Side-chain swaps in a minibinder against a bacterial HD domain-containing protein

Our target was a bacterial HD domain-containing protein, with this sequence: MEYSVSRLISEMIRYNAGDPRRIHHALKVYAFSKAIGGEERLSPAQRKILEAAAVLHDIGIHESERKYGSSAGRYQELEGPPAARELLKPFDLPTEFTDRVCYLIGHHHTYDGIDGIDYQILVEADFLVNLYEDGCTREAARSALERVFKTETGKGYLKSMFFSE

The starting minibinder had this sequence: MTREERKARYRRLAREYYEEALRTGEIRLLVKAIVLAAAAALDIEDIDDSEFDEMVETFMYFYGPIMTADEIERAGREQLNR

Co-folded model of the target and the binder:
């Protein structure tokens, strides 16, 4: 099957059938990742990996709930990569692409080992969405700004969304 | 239960968790307070015990590594004062 991010989004929606909250969350993370990646001038190859990882970053939730009775973040990171690899398989993508996408998915809640700008942006995008969806306190947003966010674009979005007065 | 009655119940339970957290020093009770106060503010409908537990675990997993106990306490107080 020929790859495009639109086809990947369609597969993610199909995989998450009946779960619009997860679908909306994934799309918001994708949109923020795409915007930050563009403004931070990632290469086309880096953006393709980042965008795929953003679309699929929570794909492990169903298997996590089925296997462990929980969708807690560590179970999602454990089950995400195999689910993403199965979902990507029909597209016949380069191994290097799939391996990096799966690596990002398996580590997206781990903040002390960020090894590239693609990983950093995914973490930031996920925070922007989670802070909003969780109805977060300004304390949580401040802590994320101080301890997690590094890109100027991501910091700007965080400030505009949570500290604009 | 009306929308306003549900929001009032969530705020009342959140305050109870917050007060218990101050007595016991248990951080998890602060997180329970934050989650319920946020649910009231977002007008979230019907949360069963399983969903509540998962929301608390998600908060702990996602925000716990980046917030100190004092920051979590202030976050709880901030949410309750809204």

All the structures and binding outcomes here were predicted by computation, and none was measured.

We began with p.Phe62Ser, in the binder's third helix, where phenylalanine rested against the target's His109, Tyr111, Asp126, Phe127 and Asn130. Predicted binding strength was higher than for the starting design. Serine gave up that packing and made just a hydrogen bond from its backbone to target Tyr111. The contacts alone did not explain the gain, though the rigid ring may have fitted awkwardly. This candidate became the template, the design on which further swaps were made.

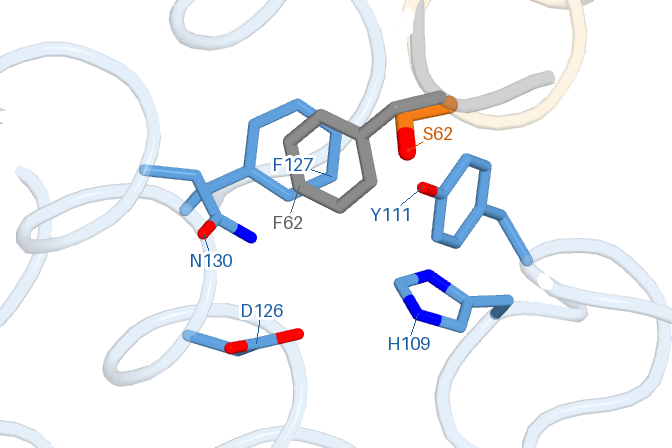
The p.Phe62Ser swap, with the old side chain in gray, the new one in orange, and target His109, Tyr111, Asp126, Phe127 and Asn130 in blue. Here and below, any dashes link polar atoms that lie close in one sampled model; the text counts only contacts that most of the models share.

Next came p.Ala75Gln, in the fourth helix, where alanine touched target Thr137 and Glu139. With this swap, the binder was predicted to hold the target about as tightly. Glutamine kept both contacts and added hydrogen bonds to target Thr137 and the backbone of Ala140. Perhaps these only repaid the cost of taking a polar group out of water. The template stayed as it was.

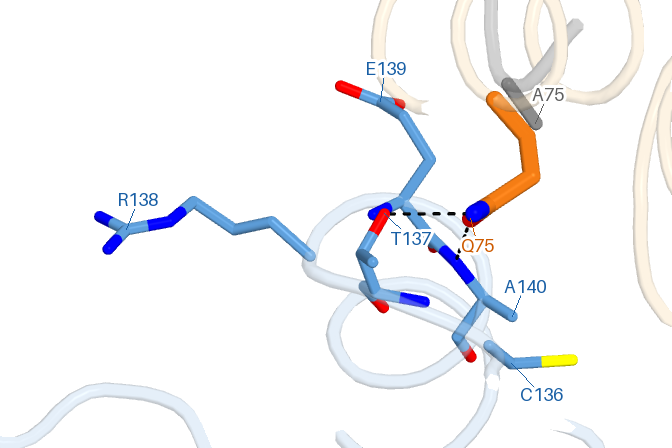
The p.Ala75Gln swap beside target Thr137, Glu139 and Ala140.

Another candidate paired p.Met67Ser with p.Thr68Tyr, in the loop between those helices. Methionine lay against target Glu139 and Ala140, while threonine only grazed Arg147. Built into the template, the pair greatly loosened predicted binding. The binder could no longer be placed reliably on the target. Losing methionine's packing was a plausible cause, but so was adding a bulky tyrosine, and neither swap was kept.

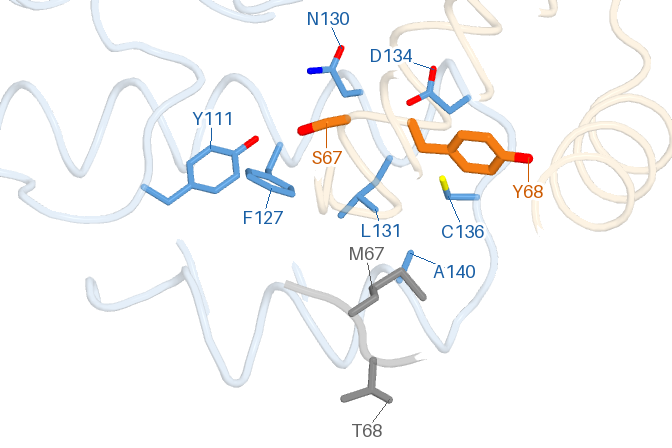
The p.Met67Ser and p.Thr68Tyr variant laid onto the template's pose, near target Tyr111, Phe127 and Ala140.

In the fourth helix, p.Glu78Lys reversed a charge. The glutamate touched target Thr137 and hydrogen-bonded to the backbone of Arg138. Swapping in lysine left a weaker predicted binder, and it was set aside. Lysine formed a salt bridge with target Glu139, but the old contacts disappeared, as did the bond from binder Gln79 to the backbone of target Gly135. The new charge pair was probably worth less than that hold on the target's chain.

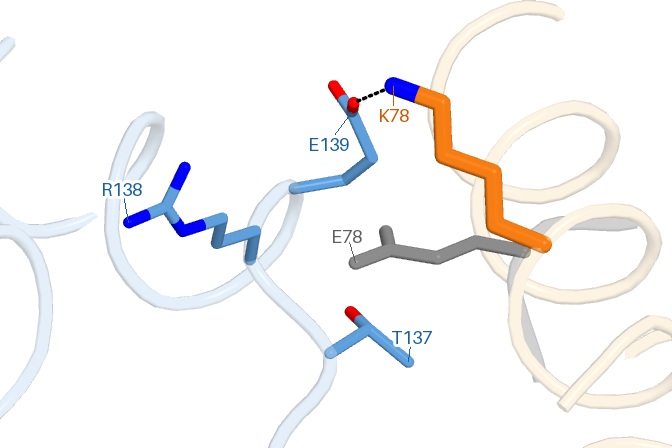
The p.Glu78Lys swap beside target Thr137, Arg138 and Glu139.

Back in the third helix, p.Tyr63Leu replaced a tyrosine that nestled against target Phe127, Leu131 and Cys136 and hydrogen-bonded to Asp134. Modelled binding after the swap was far weaker, and no dependable bound arrangement emerged. Leucine is hydrophobic, but it lacks the ring's reach and the hydroxyl, either of which this site may have needed. Tyrosine stayed.

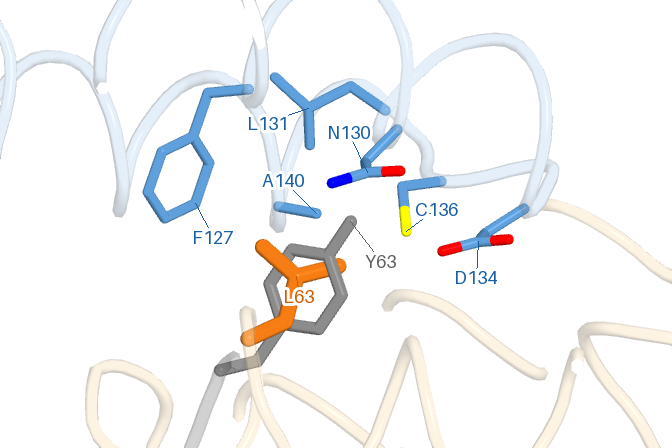
The p.Tyr63Leu swap among target Phe127, Leu131, Asp134 and Cys136.

The next candidate combined p.Thr58Asn and p.Phe59Tyr in the same helix. Threonine had no consistent partner on the target, and phenylalanine just brushed target Cys136. Computed binding strength was far higher than for the template. Asparagine hydrogen-bonded to the backbone of target Gly73, while tyrosine lightly touched Cys136 and Ala140. Binder Tyr63 also regained a bond to the backbone of target Asn130, and contacts shifted along the fourth helix. The asparagine's bond was a tempting explanation, but neither swap was tried alone. Both went forward in the new template.

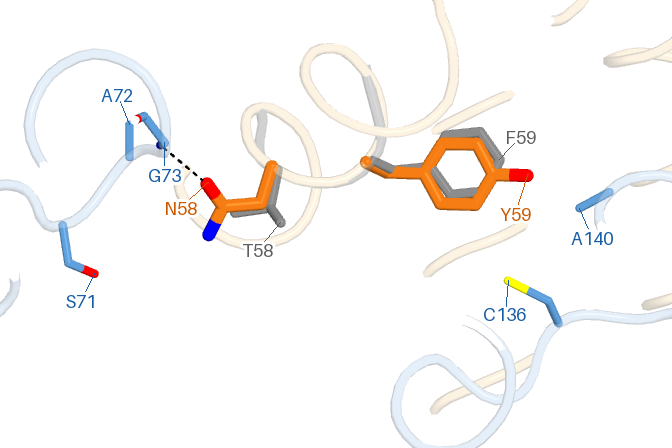
The p.Thr58Asn and p.Phe59Tyr swaps with target Gly73, Cys136 and Ala140.

At the binder's C-terminus, p.Arg82Ile replaced an arginine that leaned on target Thr137. With isoleucine, the binder appeared in the prediction to bind about as tightly. The new residue found no lasting contact, suggesting that this end of the chain contributed little. The template was unchanged.

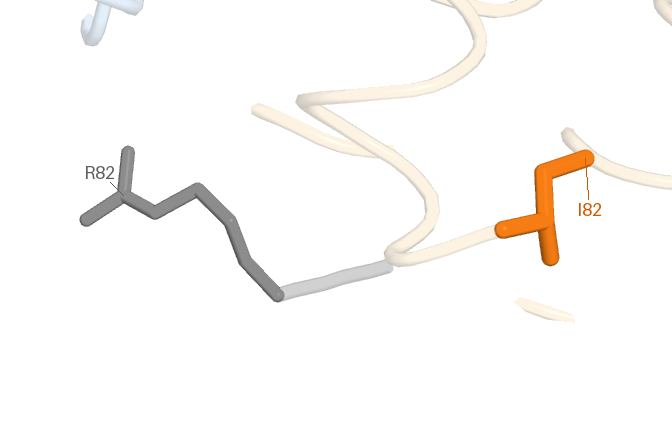
The p.Arg82Ile swap, with the old binder laid onto the new pose and no target residue near enough to draw.

Then came p.Ser62Arg together with p.Gln79Leu. Serine had its backbone bond to target Tyr111, and glutamine, in the fourth helix, touched target Thr137 and bonded to the backbone of Gly135. Engineered into the template, these swaps roughly preserved predicted binding. Arginine kept the backbone bond, reached target Phe127, hydrogen-bonded to Asn130 and formed a salt bridge with Asp134. Leucine lay against target Gly135 and Thr137. Pinning down a flexible, charged side chain may have cost what its contacts earned. Neither swap was carried forward.

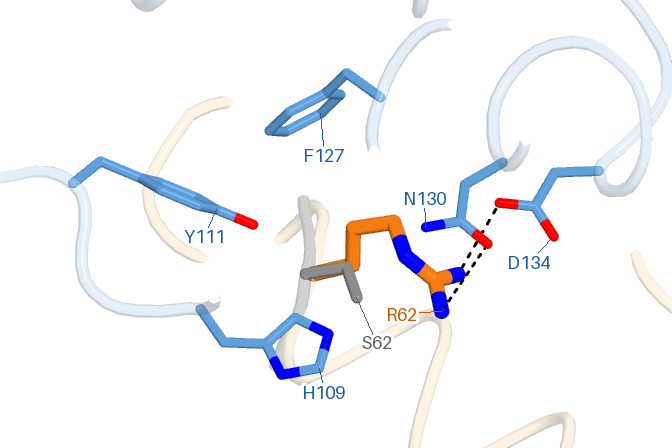
The p.Ser62Arg swap among target Tyr111, Phe127, Asn130 and Asp134.

Over in the second helix, p.Leu42Lys changed a leucine that sat against target Gly135. Putting in lysine left a much weaker binder in the prediction. Lysine instead contacted target Glu133 and bonded to its backbone, while binder Tyr63 lost its contacts with target Asn130 and Cys136. A charged group probably suited this spot poorly and may have unsettled the interface nearby. Leucine remained.

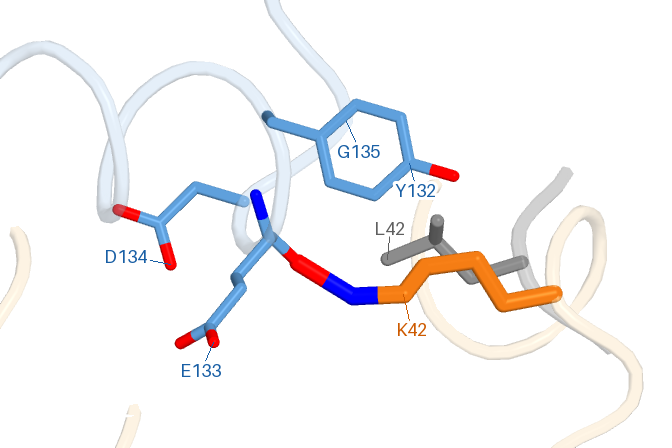
The p.Leu42Lys swap beside target Tyr132, Glu133, Asp134 and Gly135.

Another candidate carried p.Gln79Leu alone, again replacing the glutamine that met target Gly135 and Thr137. Predicted binding afterwards was about the same. Leucine covered both residues without the hydrogen bond, so that bond looked dispensable. The result also suggested that arginine at binder position 62 had been roughly neutral. The template kept its glutamine.

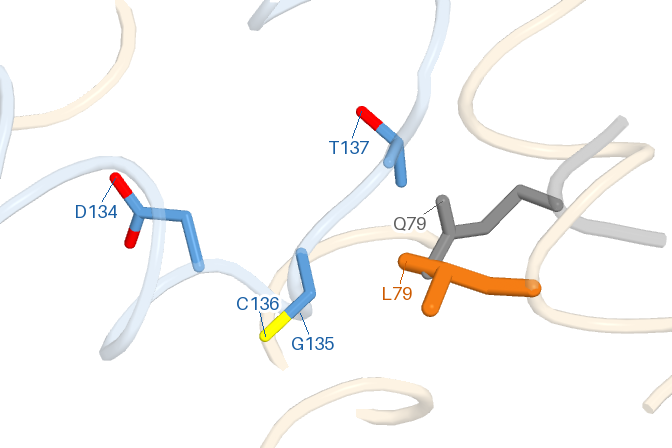
The p.Gln79Leu swap beside target Gly135, Cys136 and Thr137.

In the third helix, p.Tyr61Arg replaced a tyrosine that lay across target Gly73, Arg74, Glu77 and His109 and hydrogen-bonded to Glu77. Expected binding strength for this variant was far lower than for the template. Arginine still touched target Gly73 and His109, bonding to the latter and to the backbone of Ser71, but it lost Arg74 and Glu77. New salt bridges elsewhere did not compensate. The site seemed to prefer a flat ring tipped with a hydroxyl, and the swap was dropped.

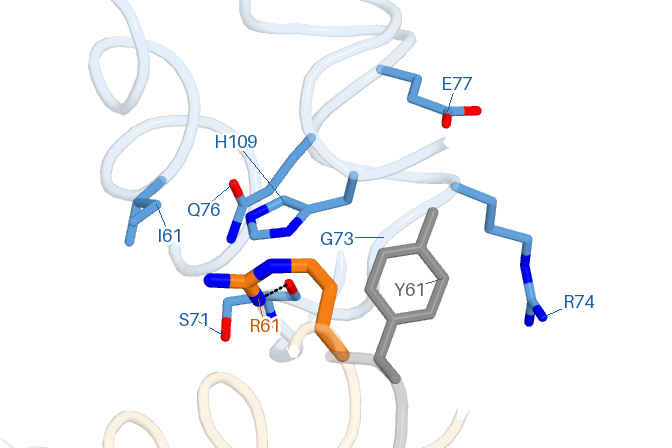
The p.Tyr61Arg swap among target Ser71, Gly73, Arg74, Glu77 and His109.

The same tyrosine, with the same partners, was exchanged in p.Tyr61Lys. With lysine, the binder was computed to bind far less tightly. Only the packing against target Gly73 and His109 survived. Both flexible, positive side chains had now failed to engage target Glu77 despite its negative charge, which pointed to the importance of the ring's shape. Tyrosine was retained.

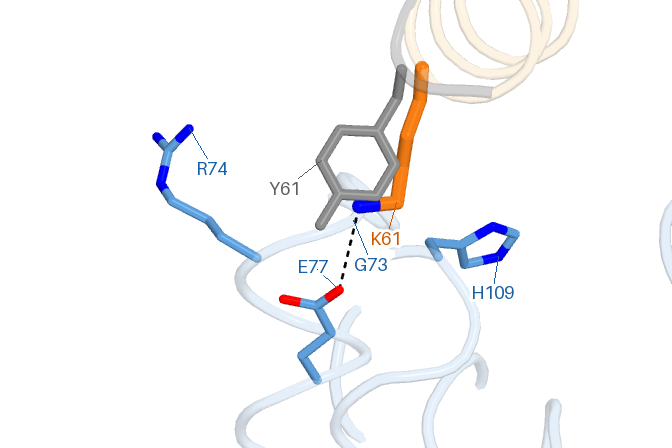
The p.Tyr61Lys swap among target Gly73, Arg74, Glu77 and His109.

Next was p.Tyr63Asp. In this template, the tyrosine touched target Phe127, Leu131 and Cys136 and bonded to Asp134 and the backbone of Asn130. Introduced there, aspartate sharply loosened modelled binding, leaving no trustworthy placement of the binder. It probably left the hydrophobic patch unfilled and brought a like charge toward target Asp134. This candidate was set aside.

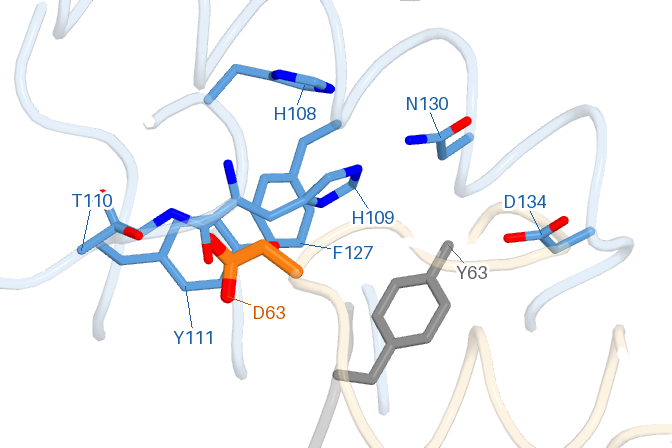
The p.Tyr63Asp variant laid onto the template's pose, near target His109, Tyr111, Phe127, Asn130 and Asp134.

With p.Ser62Leu we returned to the serine whose backbone bonded to target Tyr111. Swapping in leucine gave a stronger predicted binder. That bond was gone, but leucine settled against target His109 and Asn130. It plausibly offered nonpolar contact that serine lacked, without phenylalanine's rigid bulk or arginine's charge. This candidate became the template.

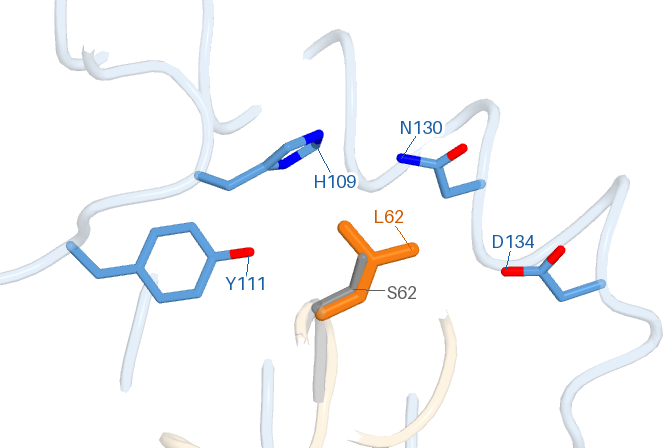
The p.Ser62Leu swap among target His109, Tyr111, Asn130 and Asp134.

A further candidate joined p.Met67Leu with p.Arg74Tyr. The loop methionine rested on target Glu139 and Ala140, and the binder's arginine, in the fourth helix, lay against target Glu139 in a salt bridge. Predicted binding after these swaps was weaker. Leucine only skimmed target Glu139, Ala140, Ser143 and Arg147, and tyrosine touched Glu139 without pairing with its charge. Either loss could have been responsible, and neither swap was kept.

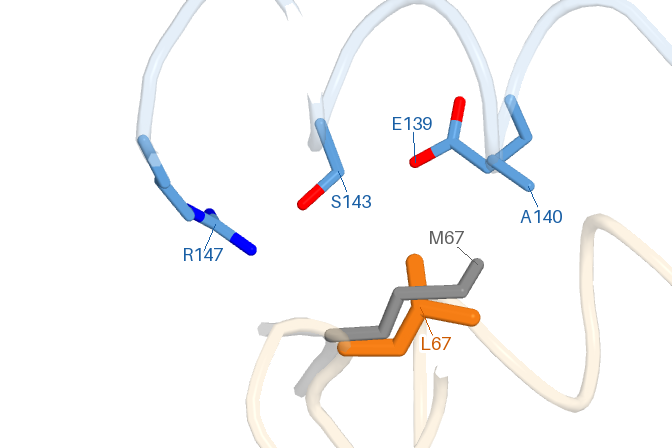
The p.Met67Leu swap beside target Glu139, Ala140, Ser143 and Arg147.

The best design overall therefore differed from the start by p.Thr58Asn, p.Phe59Tyr and p.Phe62Leu. It was predicted to bind far more strongly, through a confidently modelled interface, and its sequence was: MTREERKARYRRLAREYYEEALRTGEIRLLVKAIVLAAAAALDIEDIDDSEFDEMVENYMYLYGPIMTADEIERAGREQLNR

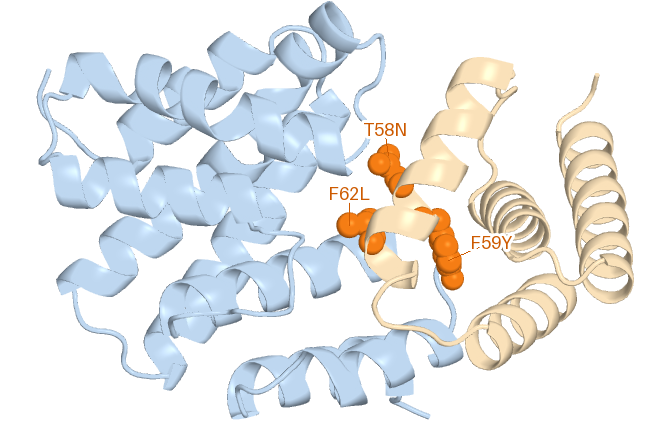
The whole final complex, with the target in pale blue, the binder in pale orange, and side chains that differ from the start as orange spheres.

So what did this target want from a binder? The predictions favored tyrosines at binder positions 61 and 63, the first lying across target Gly73, Arg74 and His109, the second against Phe127 and Leu131 with a bond to Asp134. Between them, leucine did best of the residues tried. They also favored binder Leu42 against target Gly135, and binder Asn58 and Tyr59 as a pair. Along target Thr137 to Ala140, they supported keeping binder Glu78 and, less certainly, Met67 and Arg74, which changed only in double swaps. Binder Ile66 sat against target Tyr111, Phe127 and Val148 but was never varied, while binder positions 75, 79 and 82 tolerated the swaps tried.

The predictions argued against trading either anchoring tyrosine for a non-aromatic side chain, and against lysine at binder position 42 or 78. An added hydrogen bond or salt bridge was no guarantee of tighter predicted binding, especially when it displaced packing that already fitted.